The target is a PAS domain-containing protein from Streptomyces.

Target sequence: MTADIDVTAFFDATPSPYLVLDADLVIRYVNAAYLTATGRTRKDLVGRHFFDALPQNPGALDDAQRSPKASLLRVLDTGEADTLVLQRYDISAPDQPGAFEERWWSNIHTPLPGPDGAVQWIVQRAEDVTAFVQARRARELASELTEREEGMASELYVRAREVYRLNEELRQAHARERRSPSPCRQPCSPRLTWTGTATPSPCATCRRPHH

Starting minibinder: MIRLKEPRPYQVPGSDVEVQVYIDDFGDLVAKLPDGRTITFANINGGRPFTEAEIREHLRENAAALEASYRLYPR

Here is the predicted structure of the unmutated complex.
Amino acid sequence: MTADIDVTAFFDATPSPYLVLDADLVIRYVNAAYLTATGRTRKDLVGRHFFDALPQNPGALDDAQRSPKASLLRVLDTGEADTLVLQRYDISAPDQPGAFEERWWSNIHTPLPGPDGAVQWIVQRAEDVTAFVQARRARELASELTEREEGMASELYVRAREVYRLNEELRQAHARERRSPSPCRQPCSPRLTWTGTATPSPCATCRRPHH
Amino acid sequence: MIRLKEPRPYQVPGSDVEVQVYIDDFGDLVAKLPDGRTITFANINGGRPFTEAEIREHLRENAAALEASYRLYPR
Repeated sequence: MTADIDVTAFFDATPSPYLVLDADLVIRYVNAAYLTATGRTRKDLVGRHFFDALPQNPGALDDAQRSPKASLLRVLDTGEADTLVLQRYDISAPDQPGAFEERWWSNIHTPLPGPDGAVQWIVQRAEDVTAFVQARRARELASELTEREEGMASELYVRAREVYRLNEELRQAHARERRSPSPCRQPCSPRLTWTGTATPSPCATCRRPHH
Repeated sequence: MIRLKEPRPYQVPGSDVEVQVYIDDFGDLVAKLPDGRTITFANINGGRPFTEAEIREHLRENAAALEASYRLYPR
């Protein structure tokens, strides 16, 4: 069967951590990989401002929220995607909120425009690259750094292309959801919803659940 | 600290792609692609400003990713 892909199932099946923010930076949806990467439950995150739900390590030397906040605000202002390369943001365990672990991230923030063209959502793809950073430190002590740097550059290229392709697939799915049959805005097939709640899309009407 | 108010053009090493580079208000290095997308390198040096050599090193180390982002996914 070549039926339409269920975007909610696709979102949860992808191994890459994804999170969706509204324009006020409130978390509206997360996929399973994001919960695994942060050790959080969906209740810990959804409905909360991003920086309240994932507070910075108070022991950090710098304001760890500065660069992620600047990146998100730039995306809101420009309507263009921003990739924040190799950013430290430590994560605490939920059952030990003062016990932060060193974490490094590569984040892509991709805007999704609403009907008026303003940014309605931001999709964050957050890859935990802590093991990569730590492996690089160990290899730099061993020599052969030039060979490893070339291999890591190639790997980053492949990963950047894959993340961009996936973000484009999400944009296309969002565009198909916004494109509804006239005069009905709810097609008979399941609509793309990324909020984690299935919005009924009956064939009969343009009725939609709110919130 | 002197903040760059104005983006400056830099050639991506080994490529005909040119990016506009600036330091934002938070000290991060921003490389703006010709189609308006940005790639940002977080300042992990305790807020110390990026040097010219560091800017060129970041562009060199990420040249393939910068070119691929522009060429494989044009707007």

All structures and binding outcomes here are computed predictions, and none comes from an experiment.

## Methionine at 26, glutamine at 64

The first candidate puts methionine in place of the binder's Phe26 and glutamine in place of Ala64, and is predicted to bind far worse than the start. Phe26 sits in a loop, lying against target Arg66 and Ala70 and hydrogen-bonding to that arginine through its backbone. Ala64, in the first helix, has no steady target contact. The candidate cannot be placed confidently on the target. Losing the ring is the likelier cause, but neither substitution is tested alone.

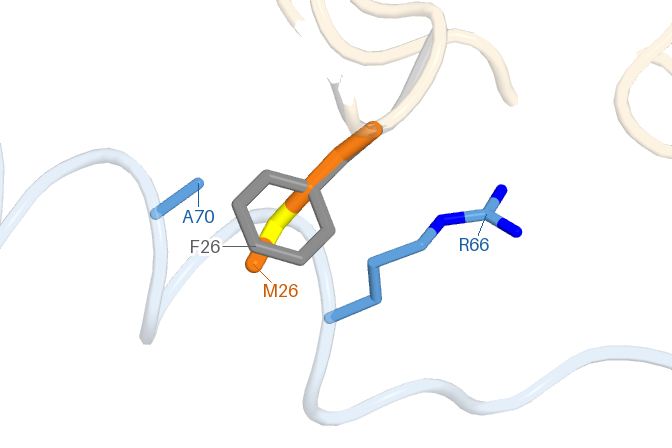
Methionine in place of Phe26, overlaid on the starting pose near target Arg66 and Ala70, with the old side chain gray, the new one orange and target residues blue. Dashes in these pictures mark polar contacts in a single prediction; the description keeps to bonds found in a majority of the models.

## Phenylalanine at 44

Phenylalanine in place of Ile44 greatly underperforms the start in silico. The loop isoleucine rests against target Trp104, whereas the candidate has no reliable binding mode. Aromatic rings often pair well, but this spot may lack room for another.

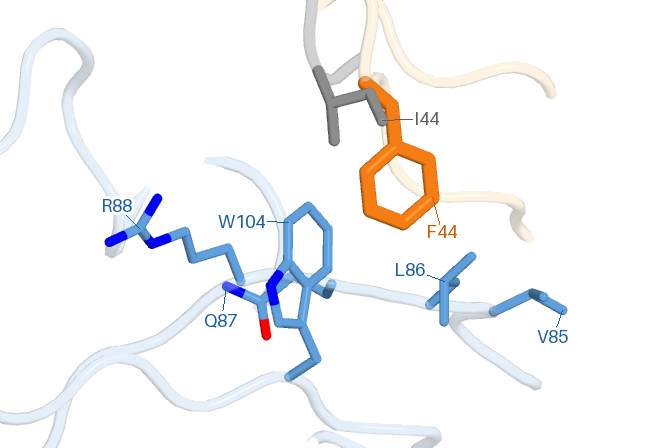
Phenylalanine in place of Ile44, overlaid on the starting pose near target Gln87 and Trp104.

## Tyrosine at 40, isoleucine at 41

Together, tyrosine in place of Thr40 and isoleucine in place of Phe41 are predicted to impair binding severely. Thr40, in the binder's fourth strand, hydrogen-bonds to target Arg74 and Asp82, touches Leu84, and pairs backbone to backbone with Thr83 and Val85. The binder's Phe41 leans on that same valine. With both replaced, the binder's placement becomes uncertain, and either change could be responsible.

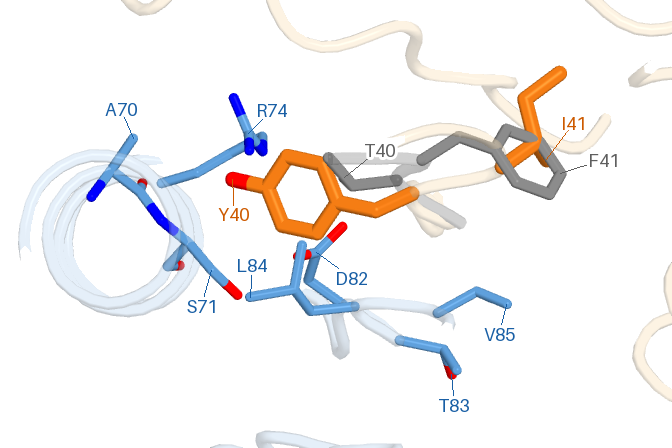
Tyrosine and isoleucine in place of Thr40 and Phe41, overlaid on the starting pose near target Arg74, Asp82 and Val85.

## Tryptophan at 37

With tryptophan in place of Arg37, the candidate is inferior by the score, so the start remains the working design. Arg37, also in the fourth strand, contacts target Ala81. A rigid ring system may fit there less easily than flexible arginine, though there is no dependable model of the complex to check.

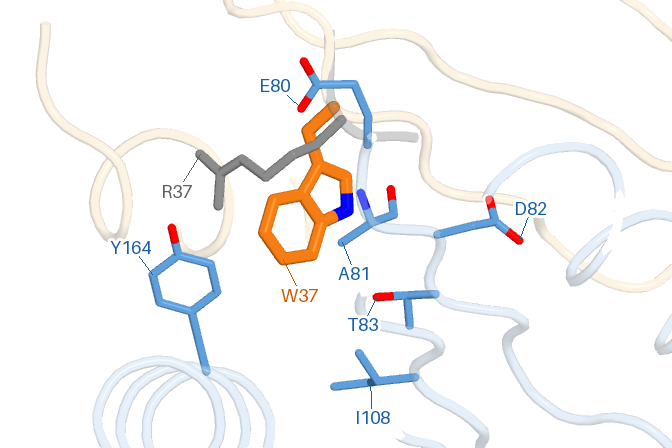
Tryptophan in place of Arg37, overlaid on the starting pose near target Glu80 and Ala81.

## Phenylalanine at 39

Phenylalanine in place of Ile39 is predicted to improve binding greatly, and this candidate becomes the working design. Where isoleucine touched target Thr83, the ring reaches both Thr83 and Val85, plausibly covering more of the surface beside the paired backbones.

The binder also shifts. Its Asn43 gains a backbone hydrogen bond to target Arg66, and its Glu61 a salt bridge with target Arg136, so some of the benefit may arise away from the ring.

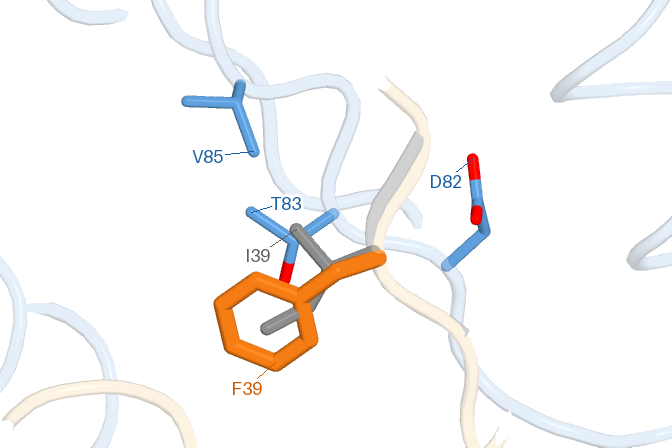
Phenylalanine in place of Ile39, with target Asp82, Thr83 and Val85.

## Phenylalanine at 44, alongside Phe39

On the new working design, phenylalanine in place of Ile44 is again predicted to be strongly deleterious. Isoleucine still meets target Trp104, and the ring again leaves the complex poorly defined. The apparent intolerance of bulk here survives the binder's shift.

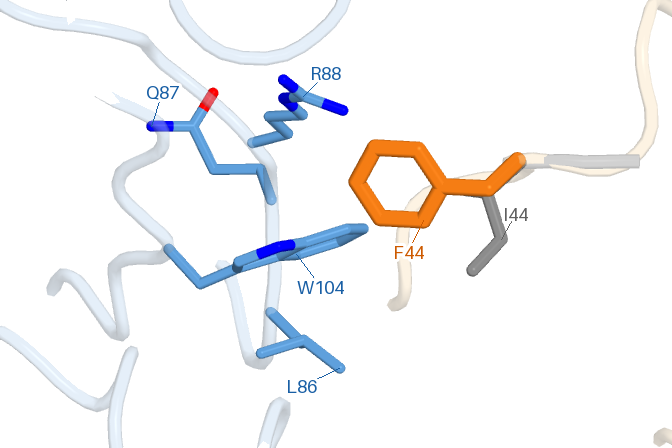
Phenylalanine in place of Ile44, overlaid on the working design's pose near target Leu86 and Trp104.

## Histidine at 39, methionine at 40

Histidine in place of Phe39, combined with methionine in place of Thr40, underperforms by a wide margin in silico. No trustworthy arrangement emerges. Histidine offers target Thr83 and Val85 a smaller, more polar ring, while methionine lacks the hydroxyl suited to target Arg74 and Asp82. Either loss could matter.

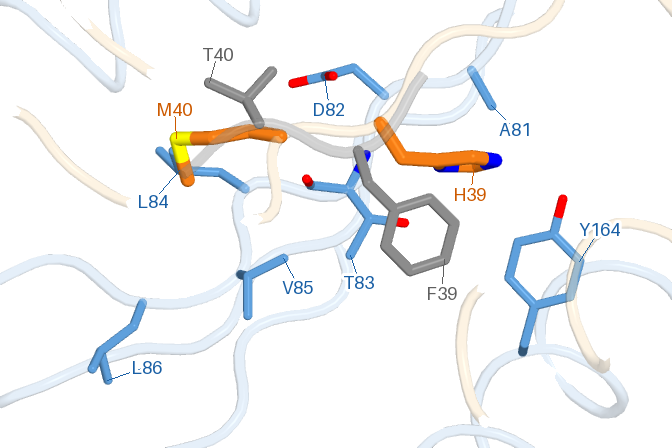
Histidine and methionine in place of Phe39 and Thr40, overlaid on the working design's pose near target Asp82, Thr83 and Val85.

## Asparagine at 35, isoleucine at 66

This candidate has asparagine in place of the binder's Asp35 and isoleucine in place of its Leu66. It outperforms the working design in silico, and both substitutions are carried forward. Loop residue 35 only grazes target Glu80 before and after, and helix residue 66 has no steady target contact in either form. Removing a negative charge near a glutamate might ease repulsion, and the binder does move, but the contacts neither explain the gain nor assign it to one substitution.

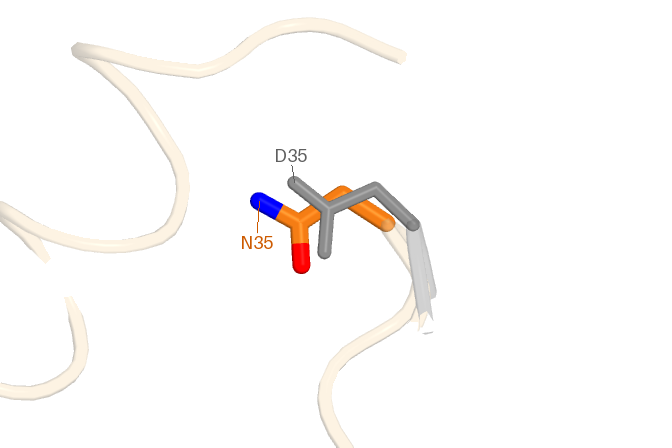
Asparagine in place of Asp35, with no target residue near enough to draw.

## Aspartate at 41

Aspartate in place of Phe41 is predicted to bind far worse than the working design. The phenyl ring lies against target Val85, and without it the binder finds no convincing position. A short, charged side chain is probably a poor partner for that nonpolar surface.

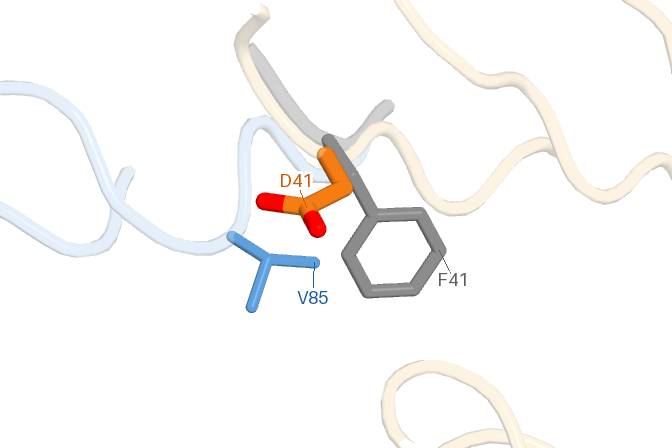
Aspartate in place of Phe41, overlaid on the working design's pose beside target Val85.

## Valine at 28

Valine in place of Asp28 is predicted to be highly deleterious. From the third strand, the aspartate forms a salt bridge with target Arg66 and a hydrogen bond to target Ser67. Valine's side chain can do neither, which likely explains why the modelled complex becomes unreliable.

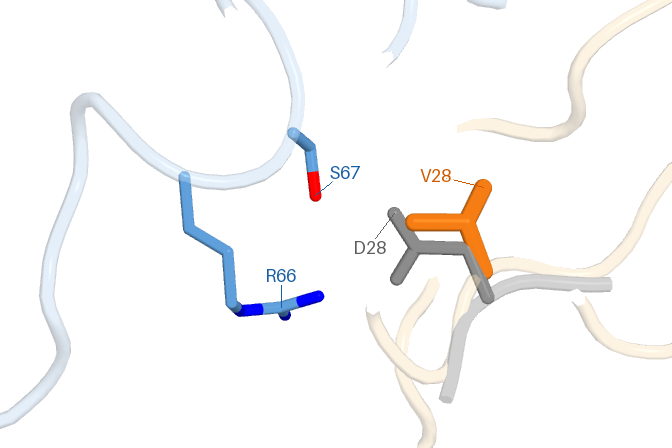
Valine in place of Asp28, overlaid on the working design's pose near target Arg66 and Ser67.

## Leucine at 41

The candidate with leucine in place of Phe41 is far inferior by the score. Leucine keeps a nonpolar side chain available for target Val85, yet the binder's placement is doubtful. Taken with the aspartate result, this suggests that the ring's size or flat shape matters, beyond simply being hydrophobic.

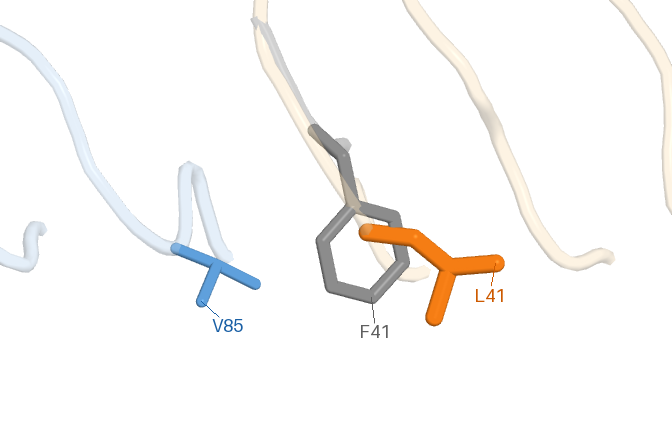
Leucine in place of Phe41, overlaid on the working design's pose beside target Val85.

## Alanine at 39

Alanine in place of Phe39 is predicted to impair binding sharply. The ring covered target Thr83 and Val85, while the methyl group merely brushes them and neighbouring Asp82. The binder shifts and its Arg37 settles against target Ala81, apparently too little compensation. Like the comparison with isoleucine, this points to a need for reach at position 39.

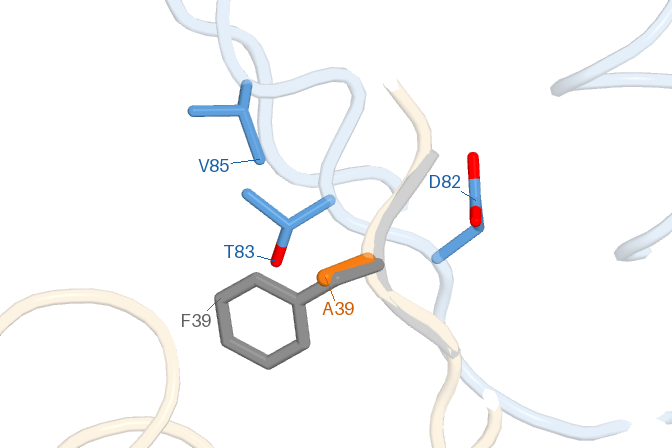
Alanine in place of Phe39, with target Asp82, Thr83 and Val85.

## Aspartate at 61

Aspartate in place of Glu61 is predicted to be neutral, and the working design keeps glutamate. This helix position retains its salt bridge with target Arg136 as the binder adjusts, so an acid of either length seems to serve.

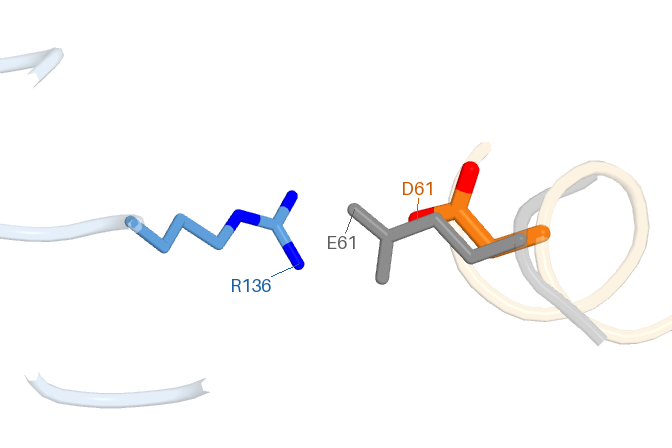
Aspartate in place of Glu61, with target Arg136.

## Serine at 44

Serine in place of Ile44 performs about as well as the working design in silico and is not adopted. By now the isoleucine only skims target Trp104, and serine, with the binder repositioned, makes no lasting contact. That touch appears dispensable, suggesting that phenylalanine's trouble came from added bulk.

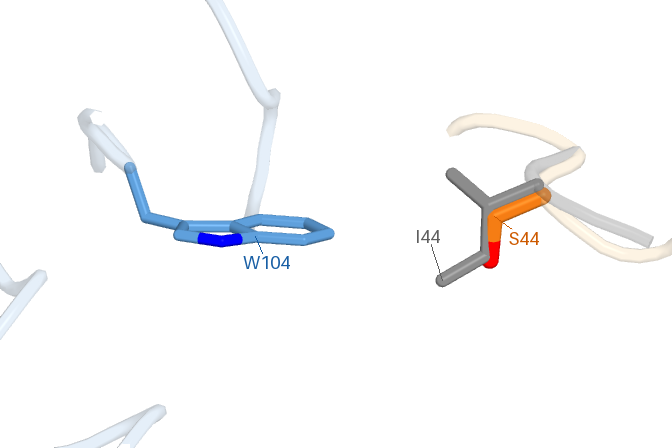
Serine in place of Ile44, with target Trp104.

## Tyrosine at 40

On its own, tyrosine in place of Thr40 is predicted to bind much worse. Threonine's hydrogen bonds to target Arg74 and Asp82 give way to an ill-defined complex. Tyrosine has a hydroxyl too, but probably holds it too far out, on a ring that may crowd the backbone pairing with target Thr83 and Val85.

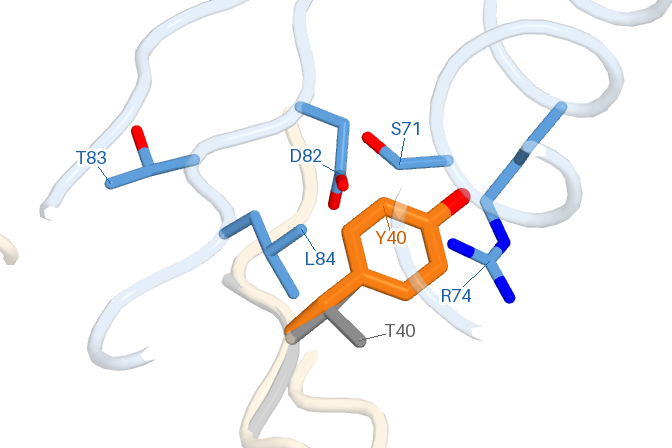
Tyrosine in place of Thr40, overlaid on the working design's pose near target Arg74, Asp82 and Leu84.

## What the predictions favor

The best design overall carries Asn35, Phe39 and Ile66. It is predicted to bind far better than the start, through a confidently modelled interface.

Final sequence: MIRLKEPRPYQVPGSDVEVQVYIDDFGDLVAKLPNGRTFTFANINGGRPFTEAEIREHLRENAAAIEASYRLYPR

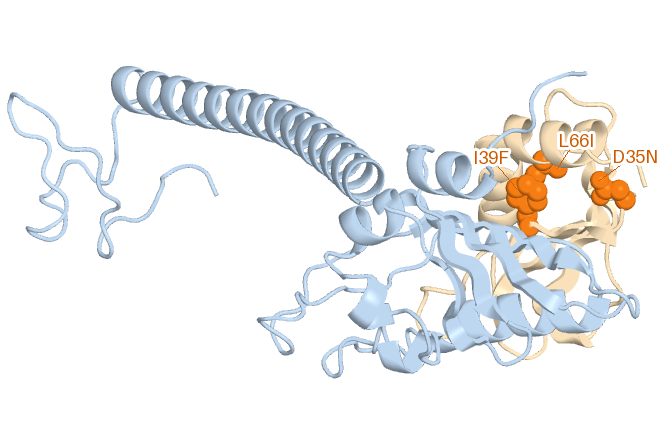
The final complex, with the target pale blue, the binder pale orange and side chains that differ from the start as orange spheres.

The predictions favor a binder strand whose Thr38 and Thr40 pair with the backbone of target Ala81, Thr83 and Val85 while hydrogen-bonding to target Asp82. Position 40 does best with small, polar threonine, flanked by phenylalanines at 39 and 41 that cover target Thr83 and Val85.

Around that strand, the models pair acids with the target's arginines: binder Asp24 with Arg74, binder Asp28 with Arg66, and either acid at binder position 61 with Arg136. The binder's Phe26 looks worth keeping, as does the Asn35 and Ile66 pair, though none of these was varied alone.

The changes to avoid, by these predictions, are smaller side chains at 39 or 41, loss of the acid at 28, and bulky aromatics at 37, 40 or 44.